# Mutating a minibinder against a worm deaminase

The target is the CMP/dCMP-type deaminase domain of a probable deoxycytidylate deaminase from *Caenorhabditis elegans*.

Target sequence: KKHQRFLRIAKVTSLRSKDPNTQVGCVIVDKDNCIVSVGYNGFPIGVDDDVFRWDKEDPEDNKHLYVVHAEMNAIINKRCTTLHDCTVYVTLFPCNKCAQMLIQSRVKKVYFLENRDELAFRASKKMLDHARLPY

Starting minibinder: MTEKEFKKALKNFKKALKELKKIEKTGKIYVDPVFFPKSQGGDALLVVTDPETDDQAVAYVSKDKDPFPDGFETSNKKFDKFFKKIEKLVQ

This is the structural model for those sequences.
């Protein structure tokens, strides 16, 4: 019930992403059920969409090298001093880099809509399990 | 939408939020404001949830022409007139 409320808000935020293939949204909620941060995947500040293009498929110059994930944007742009004991709601299971940041931010729980069976996501699961960060 | 129009829409958004928070106190709805950081456009969303059905309705303020795909409609008619009022306030 509460999980559906914030997961659906994360889904709405994902629709702001300009990624033509994978739109991800993330909402971080404190213990009082207040949203303290939001993010979606996109290029960094000042990185021009017209130059770095979402549709470029060159293996040495494509979006995956430059995109900031939704979780990372949410963590960096938090409106509070700490994310300790906050709950994370994300539309796609965290990749390994985002899992690192979530663990270091000391969030207490991650909810997600979708997962993928790929190396990065299996690494995320391994890290989250060992860190005892439930999902 | 111009910067001046955007700022006015945000003021109206905050007015609508204030009124919806009064309704939230009755337990009939959840009201969740979402403020995107400047690094991600600076949009504002006002999400209203029916706790019994989990249906959601969204009002938004954005400089983008079509910030969301078509289909963000209320799934609950009791919110229809309410959201039309909110949409007018944020335009």
């Amino acid at each position: 019930k509460k999980h559906q409320r914030f997961l659906r808000i994360a889904k709405v935020t994902s629709l702001r992403s300009k990624d033509p293939n994978t739109q991800v949204g993330c909402v971080i909620v404190d213990k009082d059920n207040c949203i303290v941060s939001v993010g979606y995947n996109g290029f960094p500040i000042g990185v021009d969409d017209d130059v770095f293009r979402w549709d470029k498929e060159d293996p040495e110059d494509n979006k995956h090298l430059y995109v900031v994930h939704a979780e990372m944007n949410a963590i960096i742009n938090k409106r509070c001093t700490t994310l300790h004991d906050c709950t994370v709601y994300v539309t796609l299971f965290p990749c390994n880099k985002c899992a690192q940041m979530l663990i270091q931010s000391r969030v207490k729980k991650v909810y997600f809509l979708e997962n993928r069976d790929e190396l990065a996501f299996r690494a995320s699961k391994k890290m989250l399990d060992h860190a005892r960060l439930p999902y | 939408m111009t910067e001046k129009e955007f700022k006015k829409a945000l003021k109206n958004f905050k007015k609508a939020l204030k009124e919806l928070k009064k309704i939230e106190k009755t337990g009939k709805i959840y009201v969740d404001p979402v403020f995107f950081p400047k690094s991600q456009g600076g949009d504002a969303l006002l999400v209203v949830t029916d706790p019994e059905t989990d249906d959601q309705a969204v009002a938004y303020v954005s400089k983008d022409k079509d910030p969301f795909p078509d289909g963000f409609e209320t799934s609950n008619k009791k919110f229809d007139k309410f959201f039309k009022k909110i949409e007018k306030l944020v335009q």

Every structure and outcome here comes from a computational prediction, with nothing measured at the bench.

## Design 1: T2S/P67A/F83Y

What does trimming a loop proline do? The binder's Pro67 makes a backbone hydrogen bond with target Arg16, while Thr2 and Phe83 have no lasting target contacts.

Result: The mutations are predicted to stabilize the complex, and this design becomes the incumbent. Ala67 packs against Arg16, though binder Asp64 loses its salt bridge there. A more flexible loop may help, but no mutation can be credited individually.

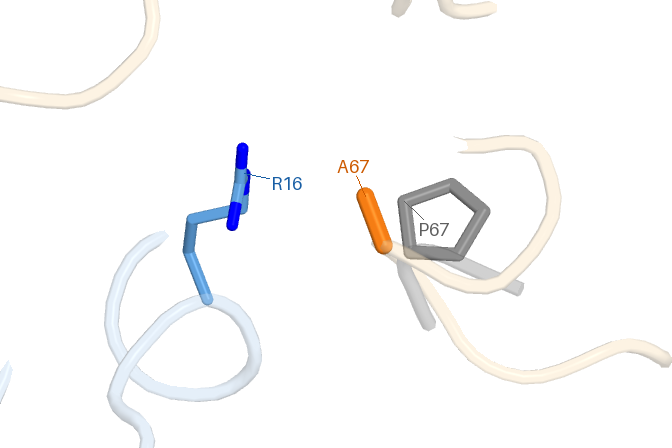
P67A beside Arg16, with the old side chain gray, the new one orange and target residues blue. Each close-up shows one of several predicted models, with close polar atoms joined by dashes; some don't hold up in repeat predictions, and the text doesn't count them.

## Design 2: D32I/V34W/V47F

Can the binder's strands carry larger hydrophobic groups? Asp32 forms a salt bridge with target Arg5, Asp32 and Val47 touch target Ile9, and Val34 meets target Val38.

Result: The prediction is strong destabilization, with no reliable binding arrangement. Lost charge pairing and crowding are both plausible causes.

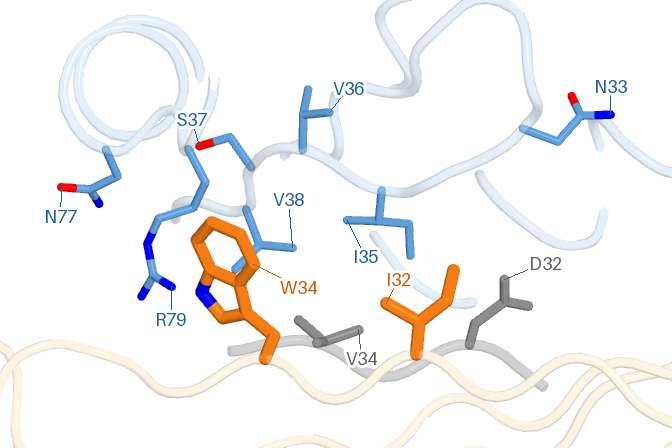
V34W and D32I near target Ile35, Val38 and Arg79.

## Design 3: F35E/Q40M/Q56D

Do the target's arginines welcome acidic partners? Binder Phe35 makes a backbone hydrogen bond with Arg79, and Gln56 touches Arg8 and bonds to Arg5's backbone. Binder Gln40 hydrogen-bonds with target Tyr40 and packs against Asn73.

Result: The set is predicted to destabilize the complex greatly. Asp56 gains a salt bridge with Arg8 and Glu35 keeps the backbone bond, but Met40 cannot make glutamine's side-chain bond to Tyr40's backbone, which may be costly.

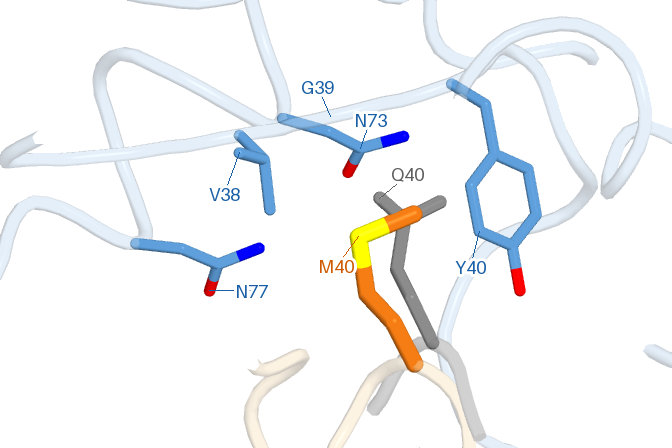
Q40M among target Gly39, Tyr40 and Asn73.

## Design 4: F35Y/E52Q/P69F

How do new aromatics fare? Binder Phe35 bonds to target Arg79, Glu52 grazes target Lys1, and Pro69 rests on target Leu15.

Result: These changes are predicted to destabilize the complex. Tyr35 packs against Arg79 without the hydrogen bond, Gln52 and Phe69 make no lasting contact, and binder Ala67 and Phe68 leave Arg16. Replacing the proline may reshape that loop.

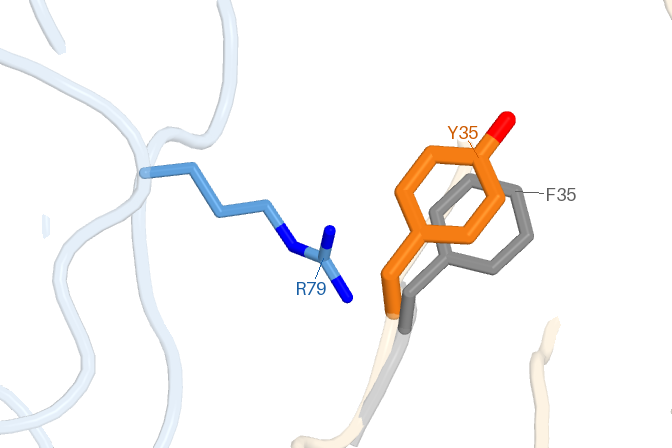
F35Y next to target Arg79.

## Design 5: D32G/F35S/D43N

What happens with less charge and bulk? Binder Asp32 and Asp43 form salt bridges with target Arg5 and Arg16, respectively, and Phe35 bonds to target Arg79.

Result: A large destabilization is predicted, and the binder's placement becomes uncertain. Neither glycine nor asparagine can form a salt bridge, a likely part of the cost.

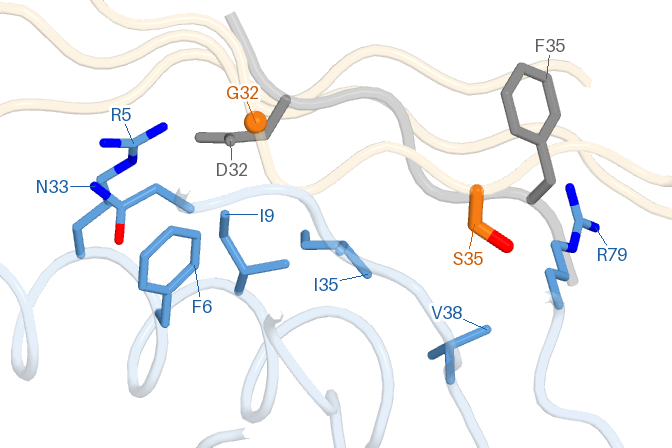
D32G and F35S, laid onto the earlier design's pose, near target Arg5, Ile9 and Arg79.

## Design 6: S39K/G41F/D55N

Is there room around binder Gln40? Its neighbor Ser39 touches target Ile45, Gly41 brushes target Arg16 and Tyr40, and Asp55 only skims target Arg8.

Result: The trio is predicted to destabilize the complex severely, leaving no trustworthy pose. The loop may need small residues to fit.

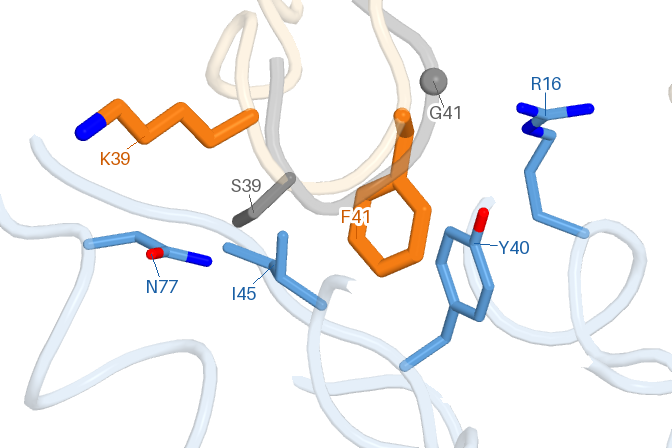
S39K and G41F near target Arg16, Tyr40 and Ile45.

## Design 7: F68Y

Does a hydroxyl matter on binder Phe68, which lies against target Arg16?

Result: Predicted stability is essentially unchanged. Tyr68 has no persistent contact, while binder Phe36 picks up packing against Arg16, perhaps compensating.

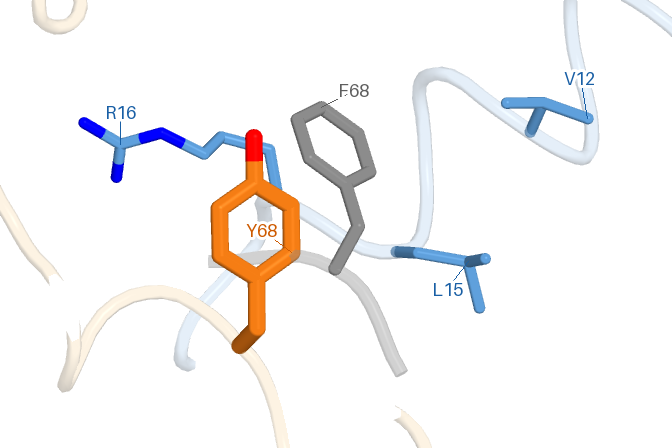
F68Y beside target Val12, Leu15 and Arg16.

## Design 8: V34Y/Q40L/P51Q

Can leucine stand in for glutamine? Binder Gln40 hydrogen-bonds with target Tyr40, Val34 touches target Val38, and Pro51 has no regular partner.

Result: The design is predicted to destabilize the complex sharply, and no dependable pose emerges. Leucine lacks the hydrogen-bonding amide, though crowding by Tyr34 could also contribute.

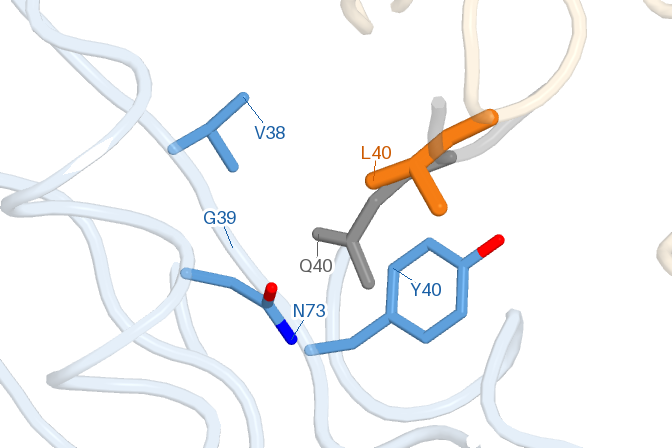
Q40L, laid onto the earlier design's pose, near target Tyr40 and Asn73.

## Design 9: F36R/Q40L/V47W

What if polar and nonpolar roles are reshuffled? Binder Phe36 nestles against target Thr13, Val38 and Tyr40, Gln40 bonds to that tyrosine, and Val47 touches target Ile9.

Result: Heavy destabilization is predicted, with the binder's position unresolved. Arg36 would bring charge into a largely nonpolar patch, but the other mutations are suspects too.

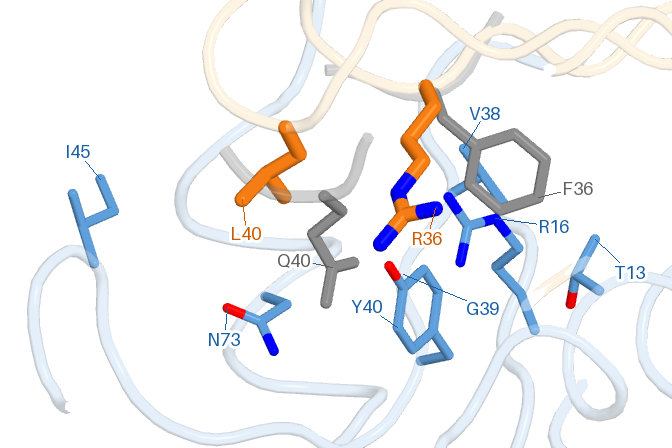
F36R and Q40L, laid onto the earlier design's pose, near target Thr13, Val38 and Tyr40.

## Design 10: D32F/D43Q/Q56D

Can the negative charge move elsewhere? Binder Asp32 pairs with target Arg5 and Asp43 with target Arg16, while Gln56 contacts Arg5 and Arg8.

Result: The move is predicted to destabilize the complex substantially, with no convincing arrangement. As in design 5, both salt-bridging aspartates are gone, and Asp56 apparently cannot make up for the changes.

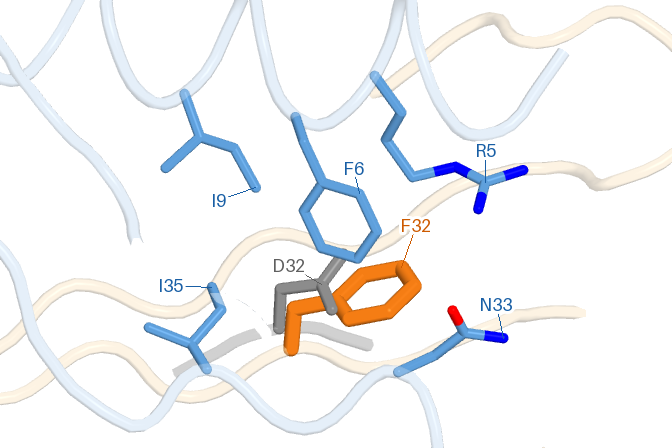
D32F near target Arg5, Ile9 and Ile35.

## Design 11: F72Y

Will tyrosine serve where binder Phe72 covers target Val12 and Leu15?

Result: The mutation is predicted to leave stability about the same. Tyr72 keeps both contacts, suggesting that the shared ring does the work.

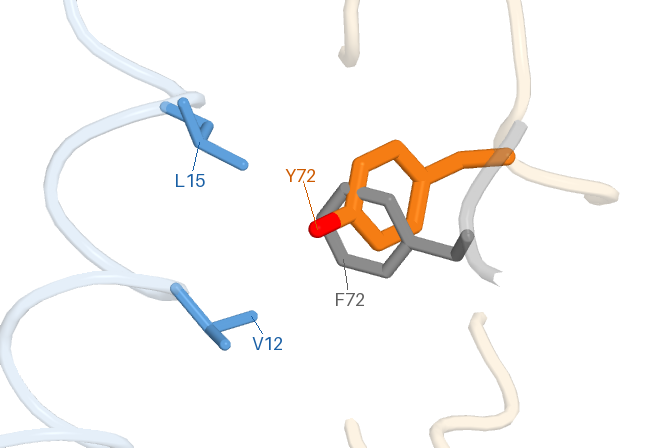
F72Y by target Val12 and Leu15, with the old binder laid onto the new pose.

## Design 12: Q40R

Could a longer polar side chain replace binder Gln40, which bonds to target Tyr40 and packs against Asn73?

Result: This mutation alone is predicted to destabilize the complex greatly. Arg40 hydrogen-bonds to Asn73 but loses its hold on Tyr40. Glutamine's length and amide seem matched to that backbone, consistent with the methionine and leucine designs.

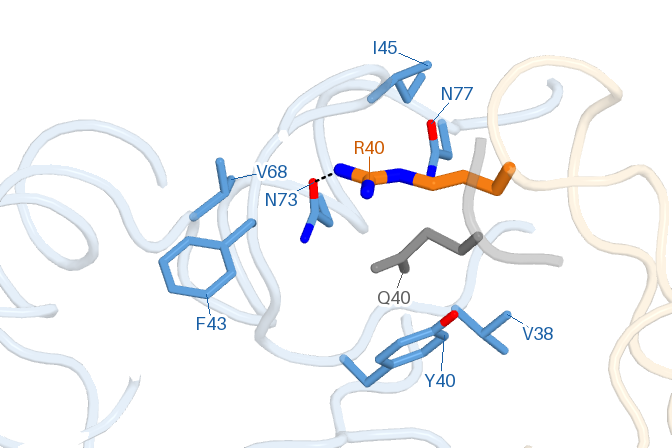
Q40R among target Tyr40, Asn73 and Asn77.

## Design 13: Q56K

How does positive charge fare at binder Gln56, which bonds to target Arg5's backbone and leans on Arg8?

Result: Little change in stability is predicted. Lys56 retains those contacts and reaches target Ile9, while binder Asp54 gains a salt bridge with Arg8. Repulsion between Lys56 and the nearby arginines may offset the gains.

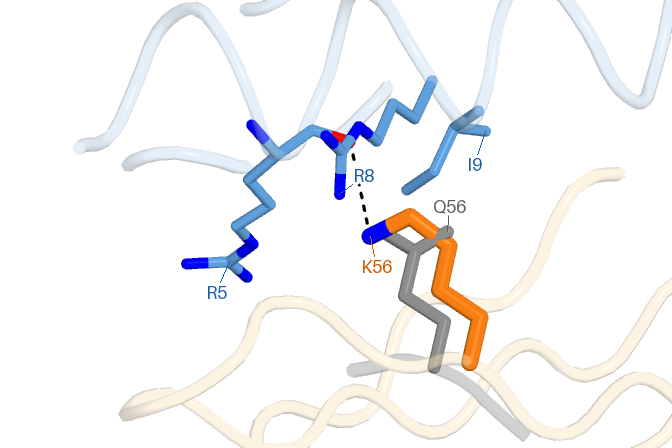
Q56K beside target Arg5, Arg8 and Ile9.

## Design 14: Q56M

And a nonpolar side chain there? Methionine removes the amide through which binder Gln56 bonds to target Arg5.

Result: Q56M is predicted to stabilize the complex, making this the new incumbent. Met56 packs against target Arg8, and binder Thr49 now touches Arg5. Methionine probably suits the hydrocarbon stem of Arg8, offering lysine's reach without its charge.

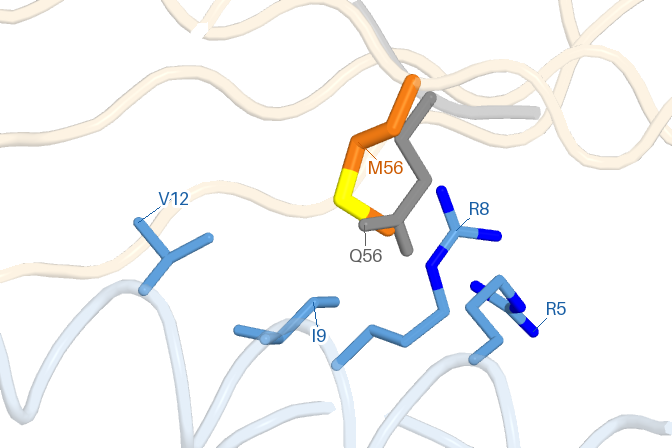
Q56M near target Arg5, Arg8, Ile9 and Val12.

## Design 15: F35Y/D66G/D70V

Do loop residues without target contacts matter? Binder Asp66 and Asp70 have no lasting ones, while Phe35 now both packs against and bonds to target Arg79.

Result: The combination is predicted to destabilize the complex markedly. Tyr35 keeps only the packing, and binder Ala67, Phe68 and Pro69 lose their contacts with target Arg16 and Leu15. The aspartates may support that loop's shape.

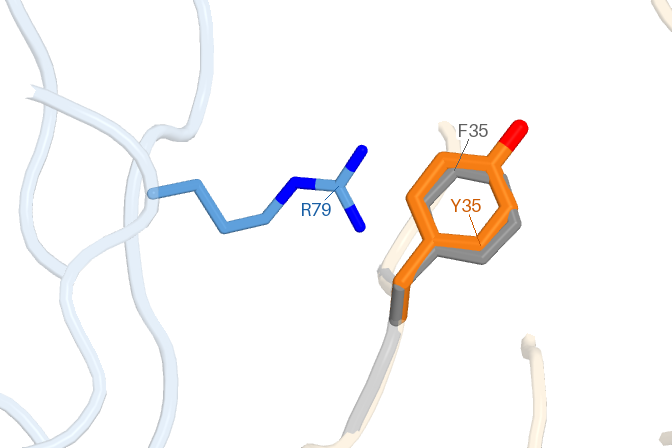
F35Y and target Arg79.

## Design 16: K14E/F35Y/K78F

What about mutating the binder's helices? Lys14 and Lys78 do not steadily engage the target, whereas Phe35 sits against target Arg79.

Result: Predicted stability stays roughly level, so the incumbent stands. Tyr35 still packs against Arg79, and the new helix residues make no lasting contact, which probably explains the tolerance.

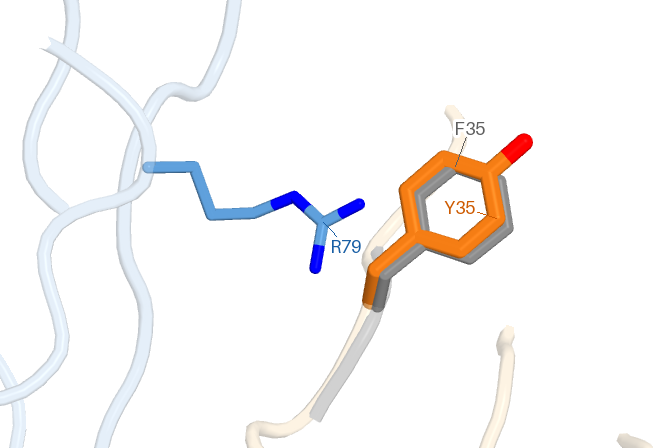
F35Y alongside target Arg79.

## Design 17: F35Y/G71P/E87K

What does a stiffer loop do? Binder Gly71, like helix residue Glu87, lacks a regular target partner, and Phe35 contacts target Arg79.

Result: The mutations are predicted to be about neutral. Tyr35 packs against Arg79, while Pro71 and Lys87 stay unengaged. Binder Phe72 loses contact with target Leu15 at no evident cost.

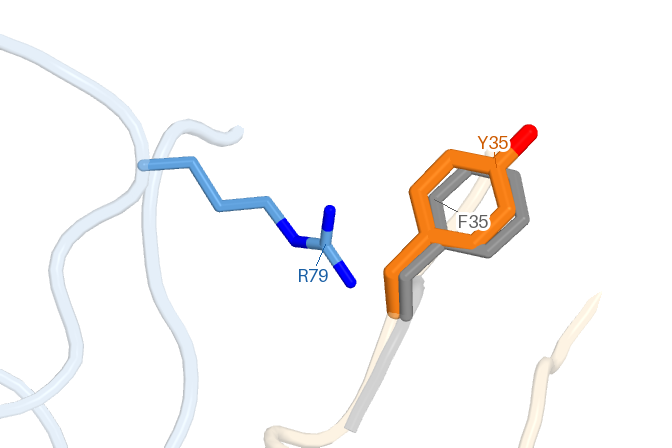
F35Y with target Arg79 nearby.

## Design 18: F35Y/A57L/D66G

How does the glycine fare in different company? Neither strand residue Ala57 nor loop residue Asp66 steadily touches the target, and binder Phe35 meets target Arg79.

Result: This set is predicted to destabilize the complex. The same Arg16 and Leu15 contacts disappear as in design 15. That points to the shared D66G loosening the loop, although it is never tested alone.

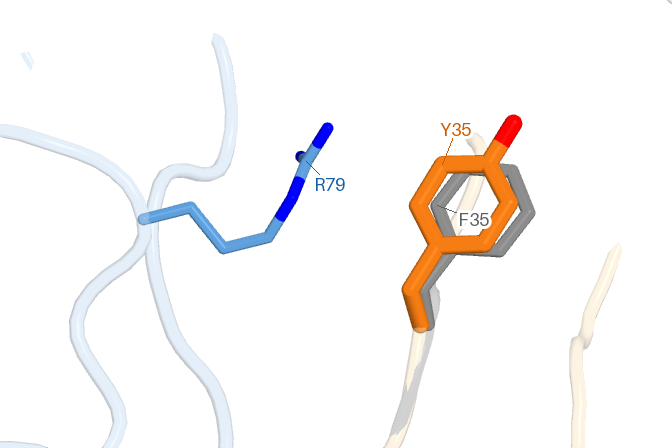
F35Y near target Arg79.

## Design 19: F35Y

What does this mutation do by itself, given binder Phe35's packing and backbone bond with target Arg79?

Result: No appreciable change in stability is predicted. Tyr35 retains the packing but not the bond, and binder Pro51 loses a backbone bond with target Lys1. The setbacks in designs 4, 15 and 18 therefore probably stem from the accompanying mutations.

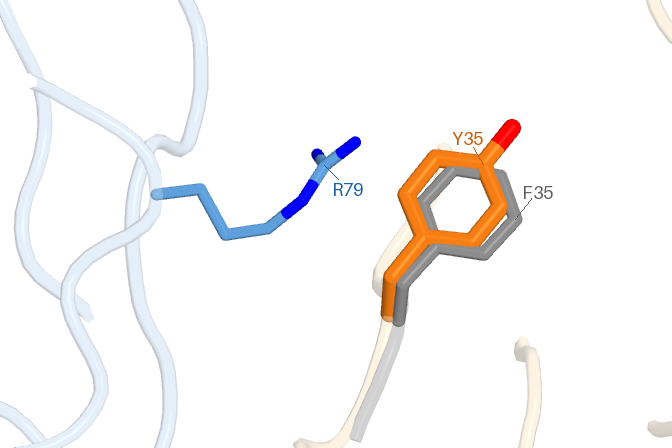
The single mutation F35Y beside target Arg79.

## The final design

Design 14 is the best overall. It carries T2S/Q56M/P67A/F83Y and is predicted to form a more stable complex than the starting binder, with a confidently modelled interface.

Final sequence: MSEKEFKKALKNFKKALKELKKIEKTGKIYVDPVFFPKSQGGDALLVVTDPETDDMAVAYVSKDKDAFPDGFETSNKKFDKFYKKIEKLVQ

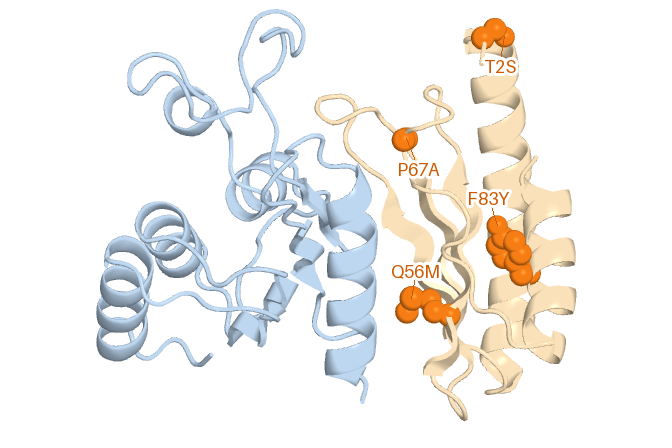
The final complex, with the target pale blue, the binder pale orange and side chains that differ from the start as orange spheres.

## What this target wants

The predictions favor glutamine at binder position 40, hydrogen-bonded to the backbone of target Tyr40, and uncharged methionine at 56, against target Arg8. Phenylalanine and tyrosine serve about equally at binder positions 35, 68 and 72.

Evidence from combined mutations is less specific. It favors keeping binder Asp32 and Asp43 opposite target Arg5 and Arg16, and Phe36 on the patch formed by target Thr13, Val38 and Tyr40. It also favors compact valines at binder positions 34 and 47, and small residues at 39 and 41.

The changes to avoid, on these predictions, are replacing Gln40, removing those salt bridges, crowding the small positions with bulky side chains, and disturbing the binder loop around Asp66 and Pro69 that lies against target Leu15 and Arg16.